# A helical minibinder against glycine cleavage H-protein

An exposed tyrosine marks the site studied here on the glycine cleavage H-protein from Aerococcaceae. It sits on a strand, with further strands and loops nearby that carry several acidic side chains. A 76-residue minibinder lays two helices across this surface. All structures and outcomes below come from a computer model's assessment of the interface, and none has been measured.

Target: MKKGLSTMKRYGNQLWVQVVGPDRYRIGMTDQLQCDAGDISYANIAPLGALDVDDTLVNLEASKAAIEVASPLKGQVVARNEAAETNPGLLDSKNPSDHWLIELSQVDTQAFEALAEEE

Starting binder: SERLRRAVRRLKAEFVGLMAELHATRVEIEALEGDGGARERVEELKARLGRLRARSNAVFTEHVRTRRELEAVEAQ

Predicted structure:
Amino acid sequence: MKKGLSTMKRYGNQLWVQVVGPDRYRIGMTDQLQCDAGDISYANIAPLGALDVDDTLVNLEASKAAIEVASPLKGQVVARNEAAETNPGLLDSKNPSDHWLIELSQVDTQAFEALAEEE
Amino acid sequence: SERLRRAVRRLKAEFVGLMAELHATRVEIEALEGDGGARERVEELKARLGRLRARSNAVFTEHVRTRRELEAVEAQ
């Protein structure tokens, strides 16, 4: 598997974004967001459907603060980490399979490529 | 669609207020659990926290739905 292709993450609004299939972009928690938040006790993730740049992607209540995180991309929410709404401690995990938030489709490739290559 | 615009603003404001209440309630719970002497009060606050979380979920969902409705109406 080539490092730096489908596994390469890009960054925006303290979120990572990764291509996980054709027109499929997974978005999740960065280390910095986890650090700024502290232990997460509640998450409310964007519902399925249309999401625009700067629409709320997730709302977090955490030990250090309540945080609203906006979407860095426009697209269609086609999957949500519903387990994290039931068990918010998953968002404290360093494992991307635990702390992902949504997956988007219908994303403009140029918009994704404009996101930062480093956190 | 002024009615929808007012609804979007109202729901956002309510949601923001609920998030502040969630944080304040959790902080109070932590303070009382550290003290050790207020078990009945802590149980009451934990029940309140659950209700605030449920209300916050509902308000946020309605806010997003209302915003999408406004966008659809204004695109006509």

At the start, the binder's M19, L22, R53, S56 and N57 surround that tyrosine, the target's Y42. Helix 1 also meets the target between N59 and E68, while helix 2 continues past target N44 toward P47 and D55. Each design is compared with its parent, the best design so far.

## N57→S

Serine at this helix 2 position brings a large predicted gain. Asparagine hydrogen-bonds to the target's Y42 and N44, whereas serine keeps only the bond from its backbone to Y42. Meanwhile, the binder's M19 reaches target L60 and its H23 reaches target A62 and K64, although R26 loses a bond to target S63. Giving up the N44 bond may let helix 1 settle more favorably. S57 is carried forward.

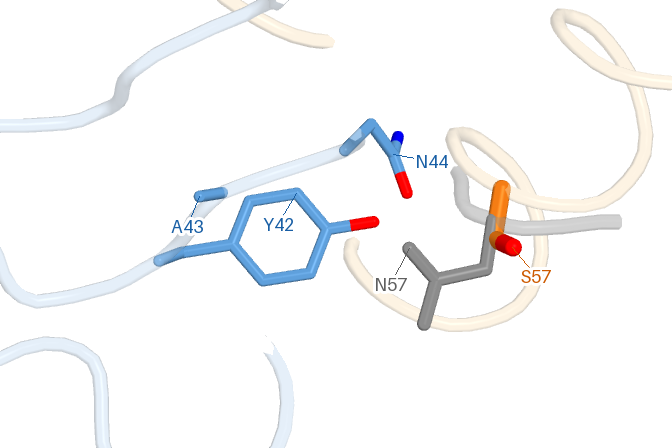
N57→S beside target Y42, A43 and N44, with the old side chain in gray, the new one in orange and target residues in blue. In every panel, a dashed line is a polar contact in that particular model; some don't hold up in repeat predictions, and the text doesn't count them.

## F15→V

This replacement in helix 1 comes out far ahead in the prediction. Phenylalanine rests against the target's T56 and N59, while valine only grazes N59. Elsewhere, the binder's M19 gains contact with target A66, and the S56 and S57 side chains hydrogen-bond to target Y42. The bulky ring may have been propping the surfaces apart. V15 joins the parent.

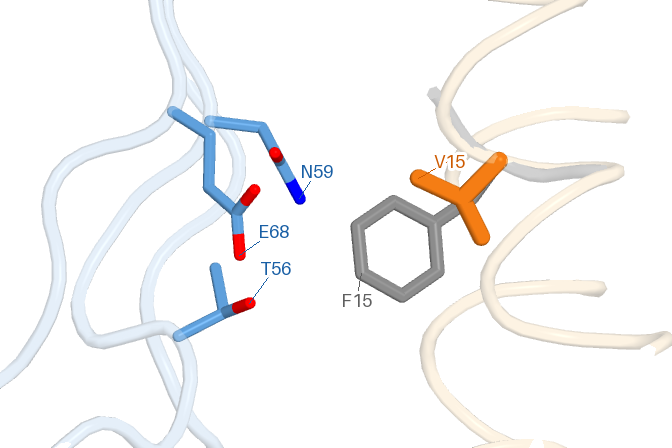
F15→V with target T56, N59 and E68.

## F60→Y

Adding a hydroxyl to this helix 2 ring is predicted to be very harmful. Tyrosine retains contact with the target's N44, A46, P47 and T56 and adds hydrogen bonds to the backbone of A46 and T56. However, the contacts that arrived with V15 disappear. Satisfying the hydroxyl may shift the binder at the expense of its fit around target Y42. F60 stays.

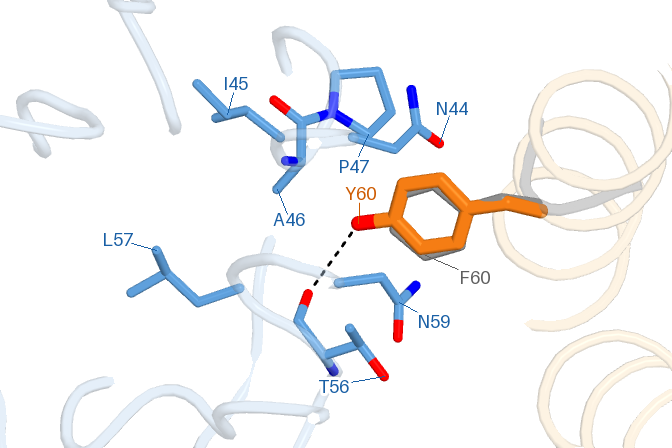
F60→Y among target residues including N44, A46, P47 and T56.

## G34→R and E71→R

With both replacements, the design is more likely to bind, by the model. Position 34, in helix 1, has no lasting target contact in either form. On helix 2, E71 holds a negative charge near the target's D52 and D55, and arginine turns that repulsion into salt bridges with both. The charge reversal is the likelier cause, although neither replacement is tested alone. Both are carried forward.

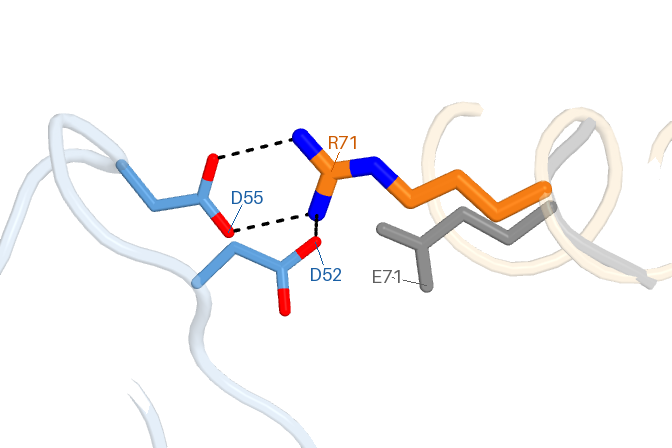
E71→R with target D52 and D55.

## V73→R

Arginine near the end of helix 2 leaves the prediction essentially unchanged. Neither side chain engages the target, which suggests that extra positive charge does little without an acidic partner in reach. The parent keeps V73.

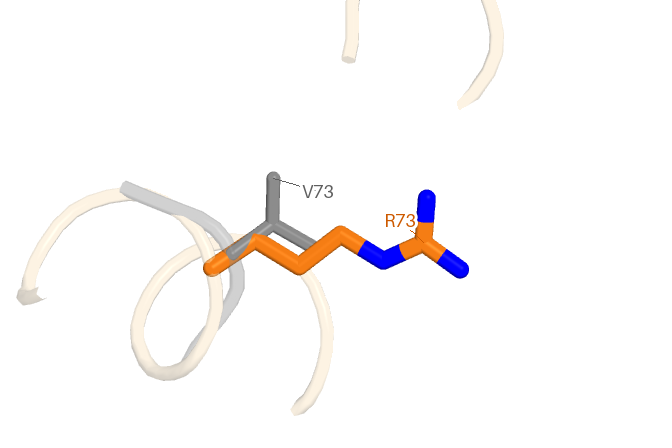
V73→R, with no target residue close enough to be drawn.

## R53→W and R67→H

This pair on helix 2 ranks worse than the parent. Tryptophan lies against the target's Y42, A43 and N44 but gives up arginine's hydrogen bonds to S41. Histidine scarcely reaches target D55, so that salt bridge is lost. The binder's M19, S56 and S57 also lose contacts with target Y42. Either crowding at the tyrosine or the missing charge pair could be responsible, and neither replacement is kept.

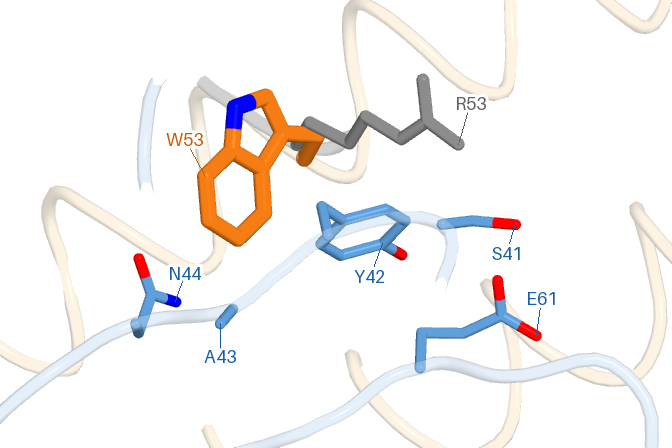
R53→W with target S41, Y42, A43, N44 and E61.

## K12→N and R53→M

Together these replacements give a predicted loss. On helix 1, the short, neutral asparagine cannot reproduce lysine's salt bridge with the target's E68. On helix 2, methionine stays against target Y42 but drops the hydrogen bonds to S41. This design alone cannot separate the two effects, and the parent stands.

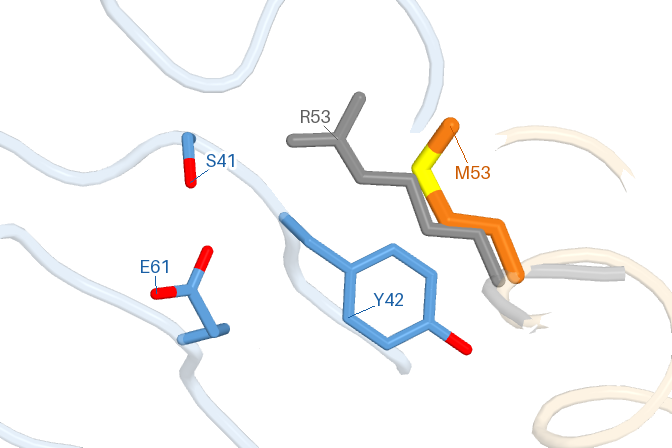
R53→M, from the paired design, with target S41, Y42 and E61.

## R53→M

On its own, methionine is predicted to be harmless, ranking level with the parent. It again touches the target's Y42 without bonding to S41, so those bonds appear dispensable. By inference, the preceding loss comes from K12→N and the broken salt bridge to target E68. R53 is retained.

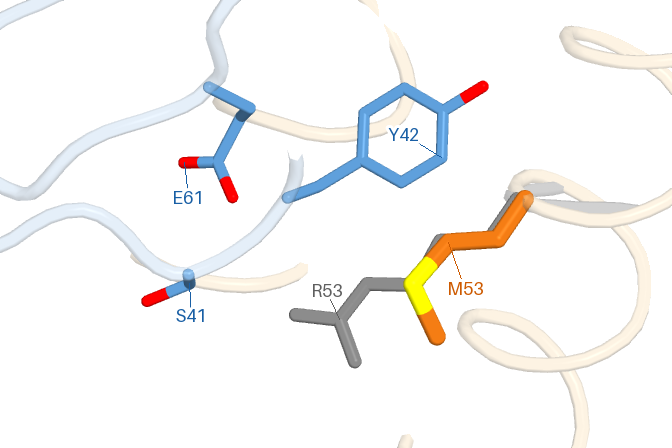
R53→M alone, with target S41, Y42 and E61.

## V15→L and V64→F

Enlarging both valines puts the design behind in the prediction. Leucine on helix 1 still only brushes the target's N59. On helix 2, V64 touches just target P47, whereas phenylalanine also spreads over A46, L51, D55 and T56. Other binder residues adjust: F60 exchanges target P47 for I45, and M19 leaves target L60. The added bulk may disturb the existing fit, though the cost cannot be assigned to either position. Both valines remain.

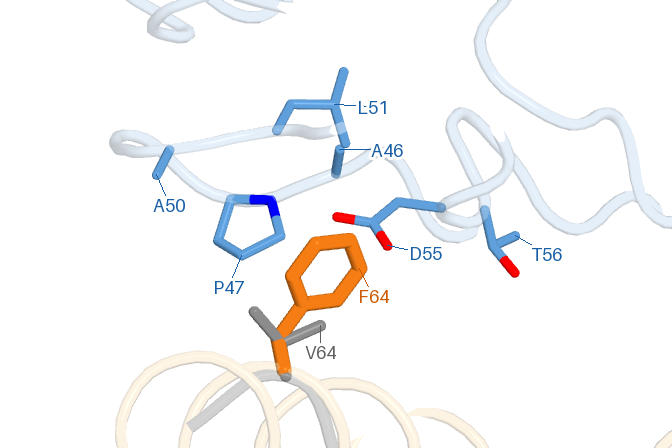
V64→F with target residues including A46, P47, L51, D55 and T56.

## L22→P

Proline within helix 1 makes the design less likely to bind, by the model. Leucine leans on the target's Y42, while proline touches E61 instead. The binder's neighboring H23 loses its hydrogen bonds to target E61 and A62, and M19 parts from target A66. Proline lacks the backbone NH that a regular helix needs, so local distortion is a plausible cause. L22 is kept.

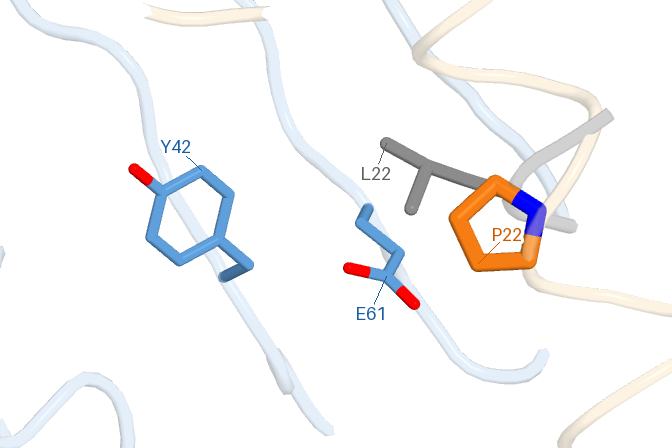
L22→P with target Y42 and E61.

## L22→V and F60→L

These smaller hydrophobic residues produce a large predicted loss. Valine on helix 1 still meets the target's Y42 and also touches E61. Leucine on helix 2 keeps target N44 and T56 but no longer covers A46 and P47. Hydrogen bonds from the binder's H23, S56 and S57 are lost too. Removing the broad aromatic face is a reasonable explanation, but valine may contribute. Neither is adopted.

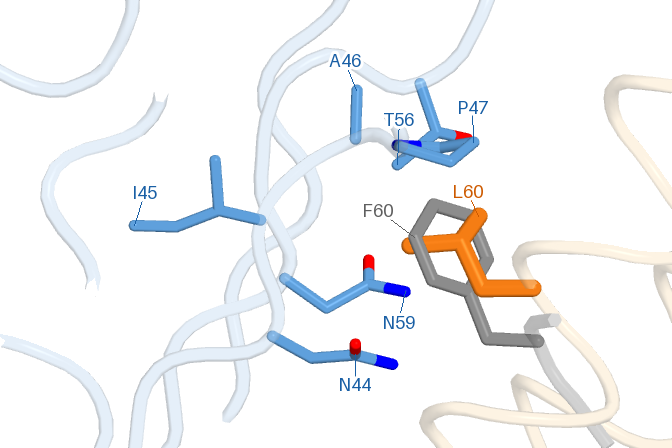
F60→L with target residues including N44, A46, P47 and T56.

## R26→N

This helix 1 replacement ranks about the same as the parent. Arginine spans the target's S41, E61, A62 and S63, with hydrogen bonds and a salt bridge to E61. Asparagine reaches only E61, which it hydrogen-bonds. The contacts do not explain why so much can be given up, although exposed polar bonds often do little more than replace bonds to water. R26 stays.

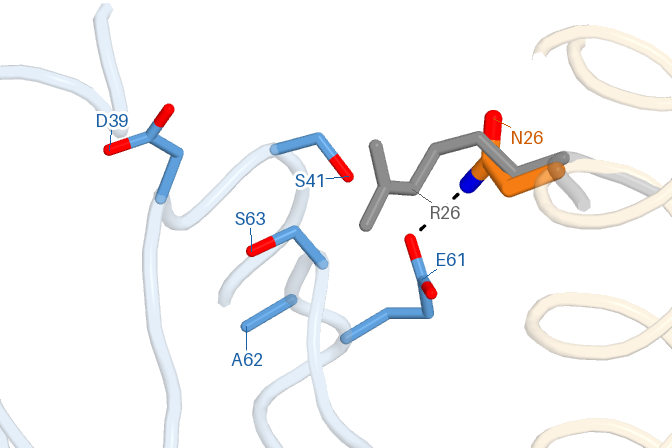
R26→N with target D39, S41, E61, A62 and S63.

## H23→Q

Glutamine here in helix 1 is predicted to be harmful. Histidine hydrogen-bonds to the target's E61 and the backbone of A62 while resting on A65. Glutamine remains against A65 but bonds to the backbone of A66 instead. The rigid ring probably places its polar atoms better for this turn of the target, and a new salt bridge from binder R53 to target E61 does not compensate. The parent keeps H23.

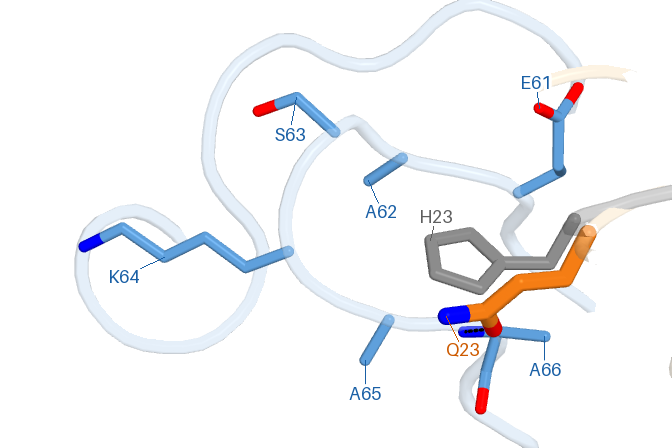
H23→Q beside the target stretch from E61 to A66.

## M19→D

Aspartate in the middle of helix 1 comes out behind in the prediction. Flexible methionine fits across the target's Y42, N59, L60, E61 and A66, whereas aspartate makes only glancing contact with Y42, N59 and A66. The binder's S56 and S57 also lose side-chain bonds to target Y42. Lost nonpolar contact and a negative charge near target E61 probably both count against it. M19 remains.

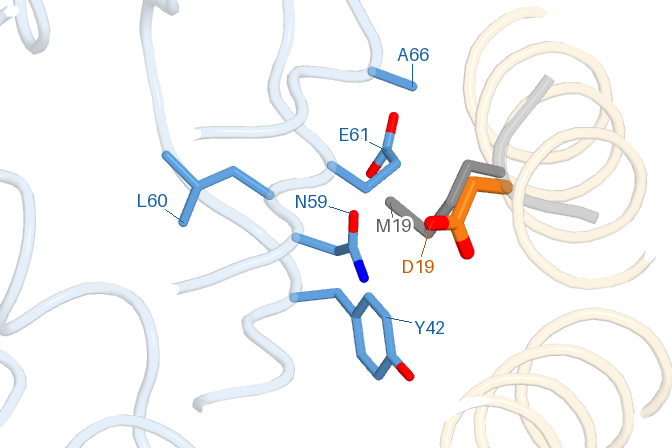
M19→D with target Y42, N59, L60, E61 and A66.

## R26→T

Threonine is predicted to be harmless, with no gain. It reduces arginine's network to a hydrogen bond with the target's E61, and the backbone of binder H23 also bonds to that glutamate. As with asparagine, a short polar residue seems sufficient at this helix 1 position. The parent is unchanged.

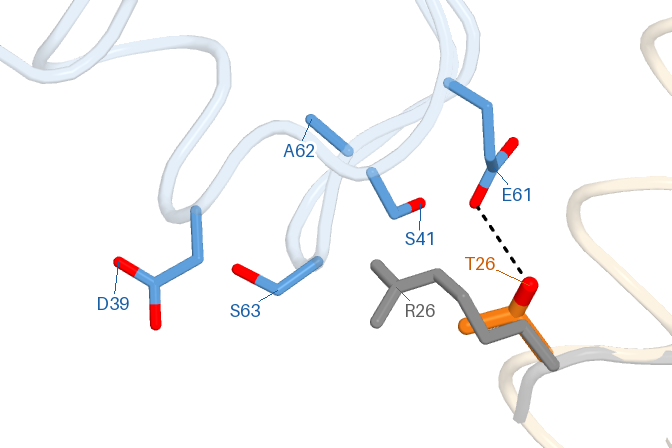
R26→T with target D39, S41, E61, A62 and S63.

## S57→D

Aspartate on helix 2 comes out level with the parent in the prediction. Its side chain hydrogen-bonds to the target's Y42, the backbone bond is lost, and binder S56 settles against the tyrosine. Aspartate is about as large as the original asparagine, so size alone cannot explain serine's earlier advantage. Both serine and aspartate lack the bond to target N44, which may matter more. S57 is retained.

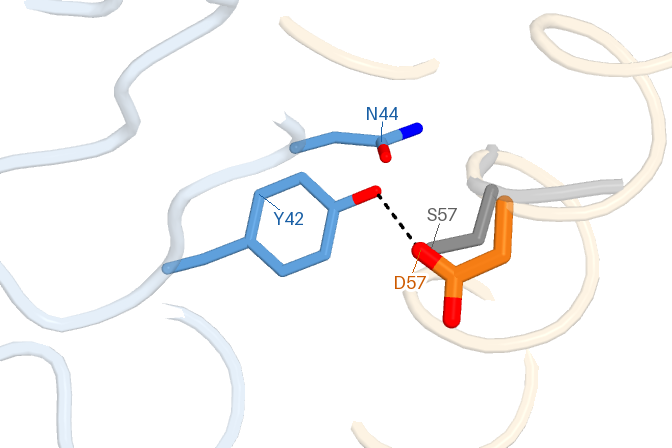
S57→D with target Y42 and N44.

## R26→K

Lysine makes no appreciable difference to the prediction. It lies along the target's S41 and E61 without arginine's salt bridge or hydrogen bonds, and binder S56 loses its bond to target Y42. This helix 1 position appears to depend on no particular polar bond. R26 stays in place.

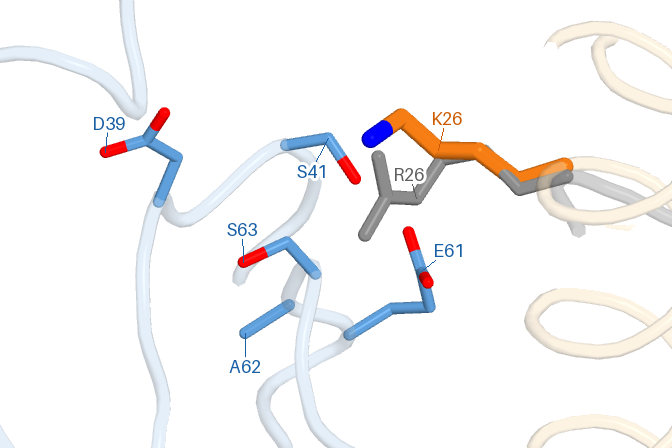
R26→K with target D39, S41, E61, A62 and S63.

## The design with F15→V, G34→R, N57→S and E71→R

The best design overall carries these four replacements and is far more likely to bind than the starting design, by the model. Its interface is predicted with confidence.

Final binder: SERLRRAVRRLKAEVVGLMAELHATRVEIEALERDGGARERVEELKARLGRLRARSSAVFTEHVRTRRELRAVEAQ

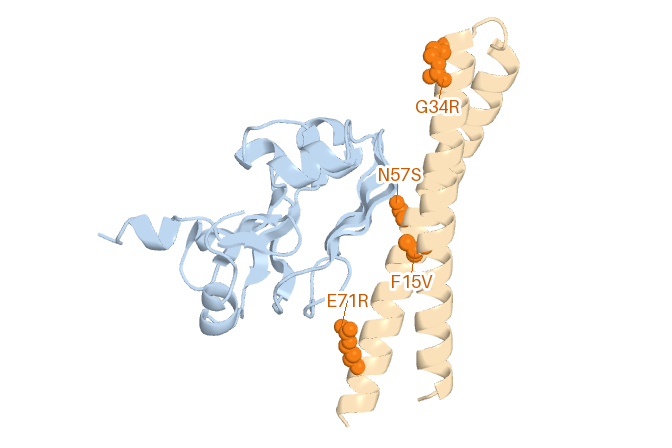
The whole final complex, with the target in pale blue, the binder in pale orange and side chains that differ from the start as orange spheres.

## What this target wants from a binder

The predictions favor a closely fitted nonpolar center. The binder's M19 and L22 flank target Y42, and F60 covers the target patch formed by N44, A46, P47 and T56. Valine suits binder positions 15 and 64, although the evidence for 64 comes from a paired replacement.

Among polar contacts, the predictions favor histidine at binder position 23, facing target E61 and A62, and serine or aspartate over asparagine at 57. They also favor positive charges opposite the target's outlying acids: K12 for target E68, R67 for target D55, and R71 for target D52 and D55. Each of these charge preferences is inferred from a design with two replacements. Binder position 26 accepts varied polar residues, and 53 accepts methionine.

The changes to avoid, by the model, are a bulky ring at binder position 15, an acid at 19, proline at 22, tyrosine at 60 and probably a negative charge at 71. An added contact or hydrogen bond is no assurance of a predicted gain, especially if the fit around target Y42 suffers for it.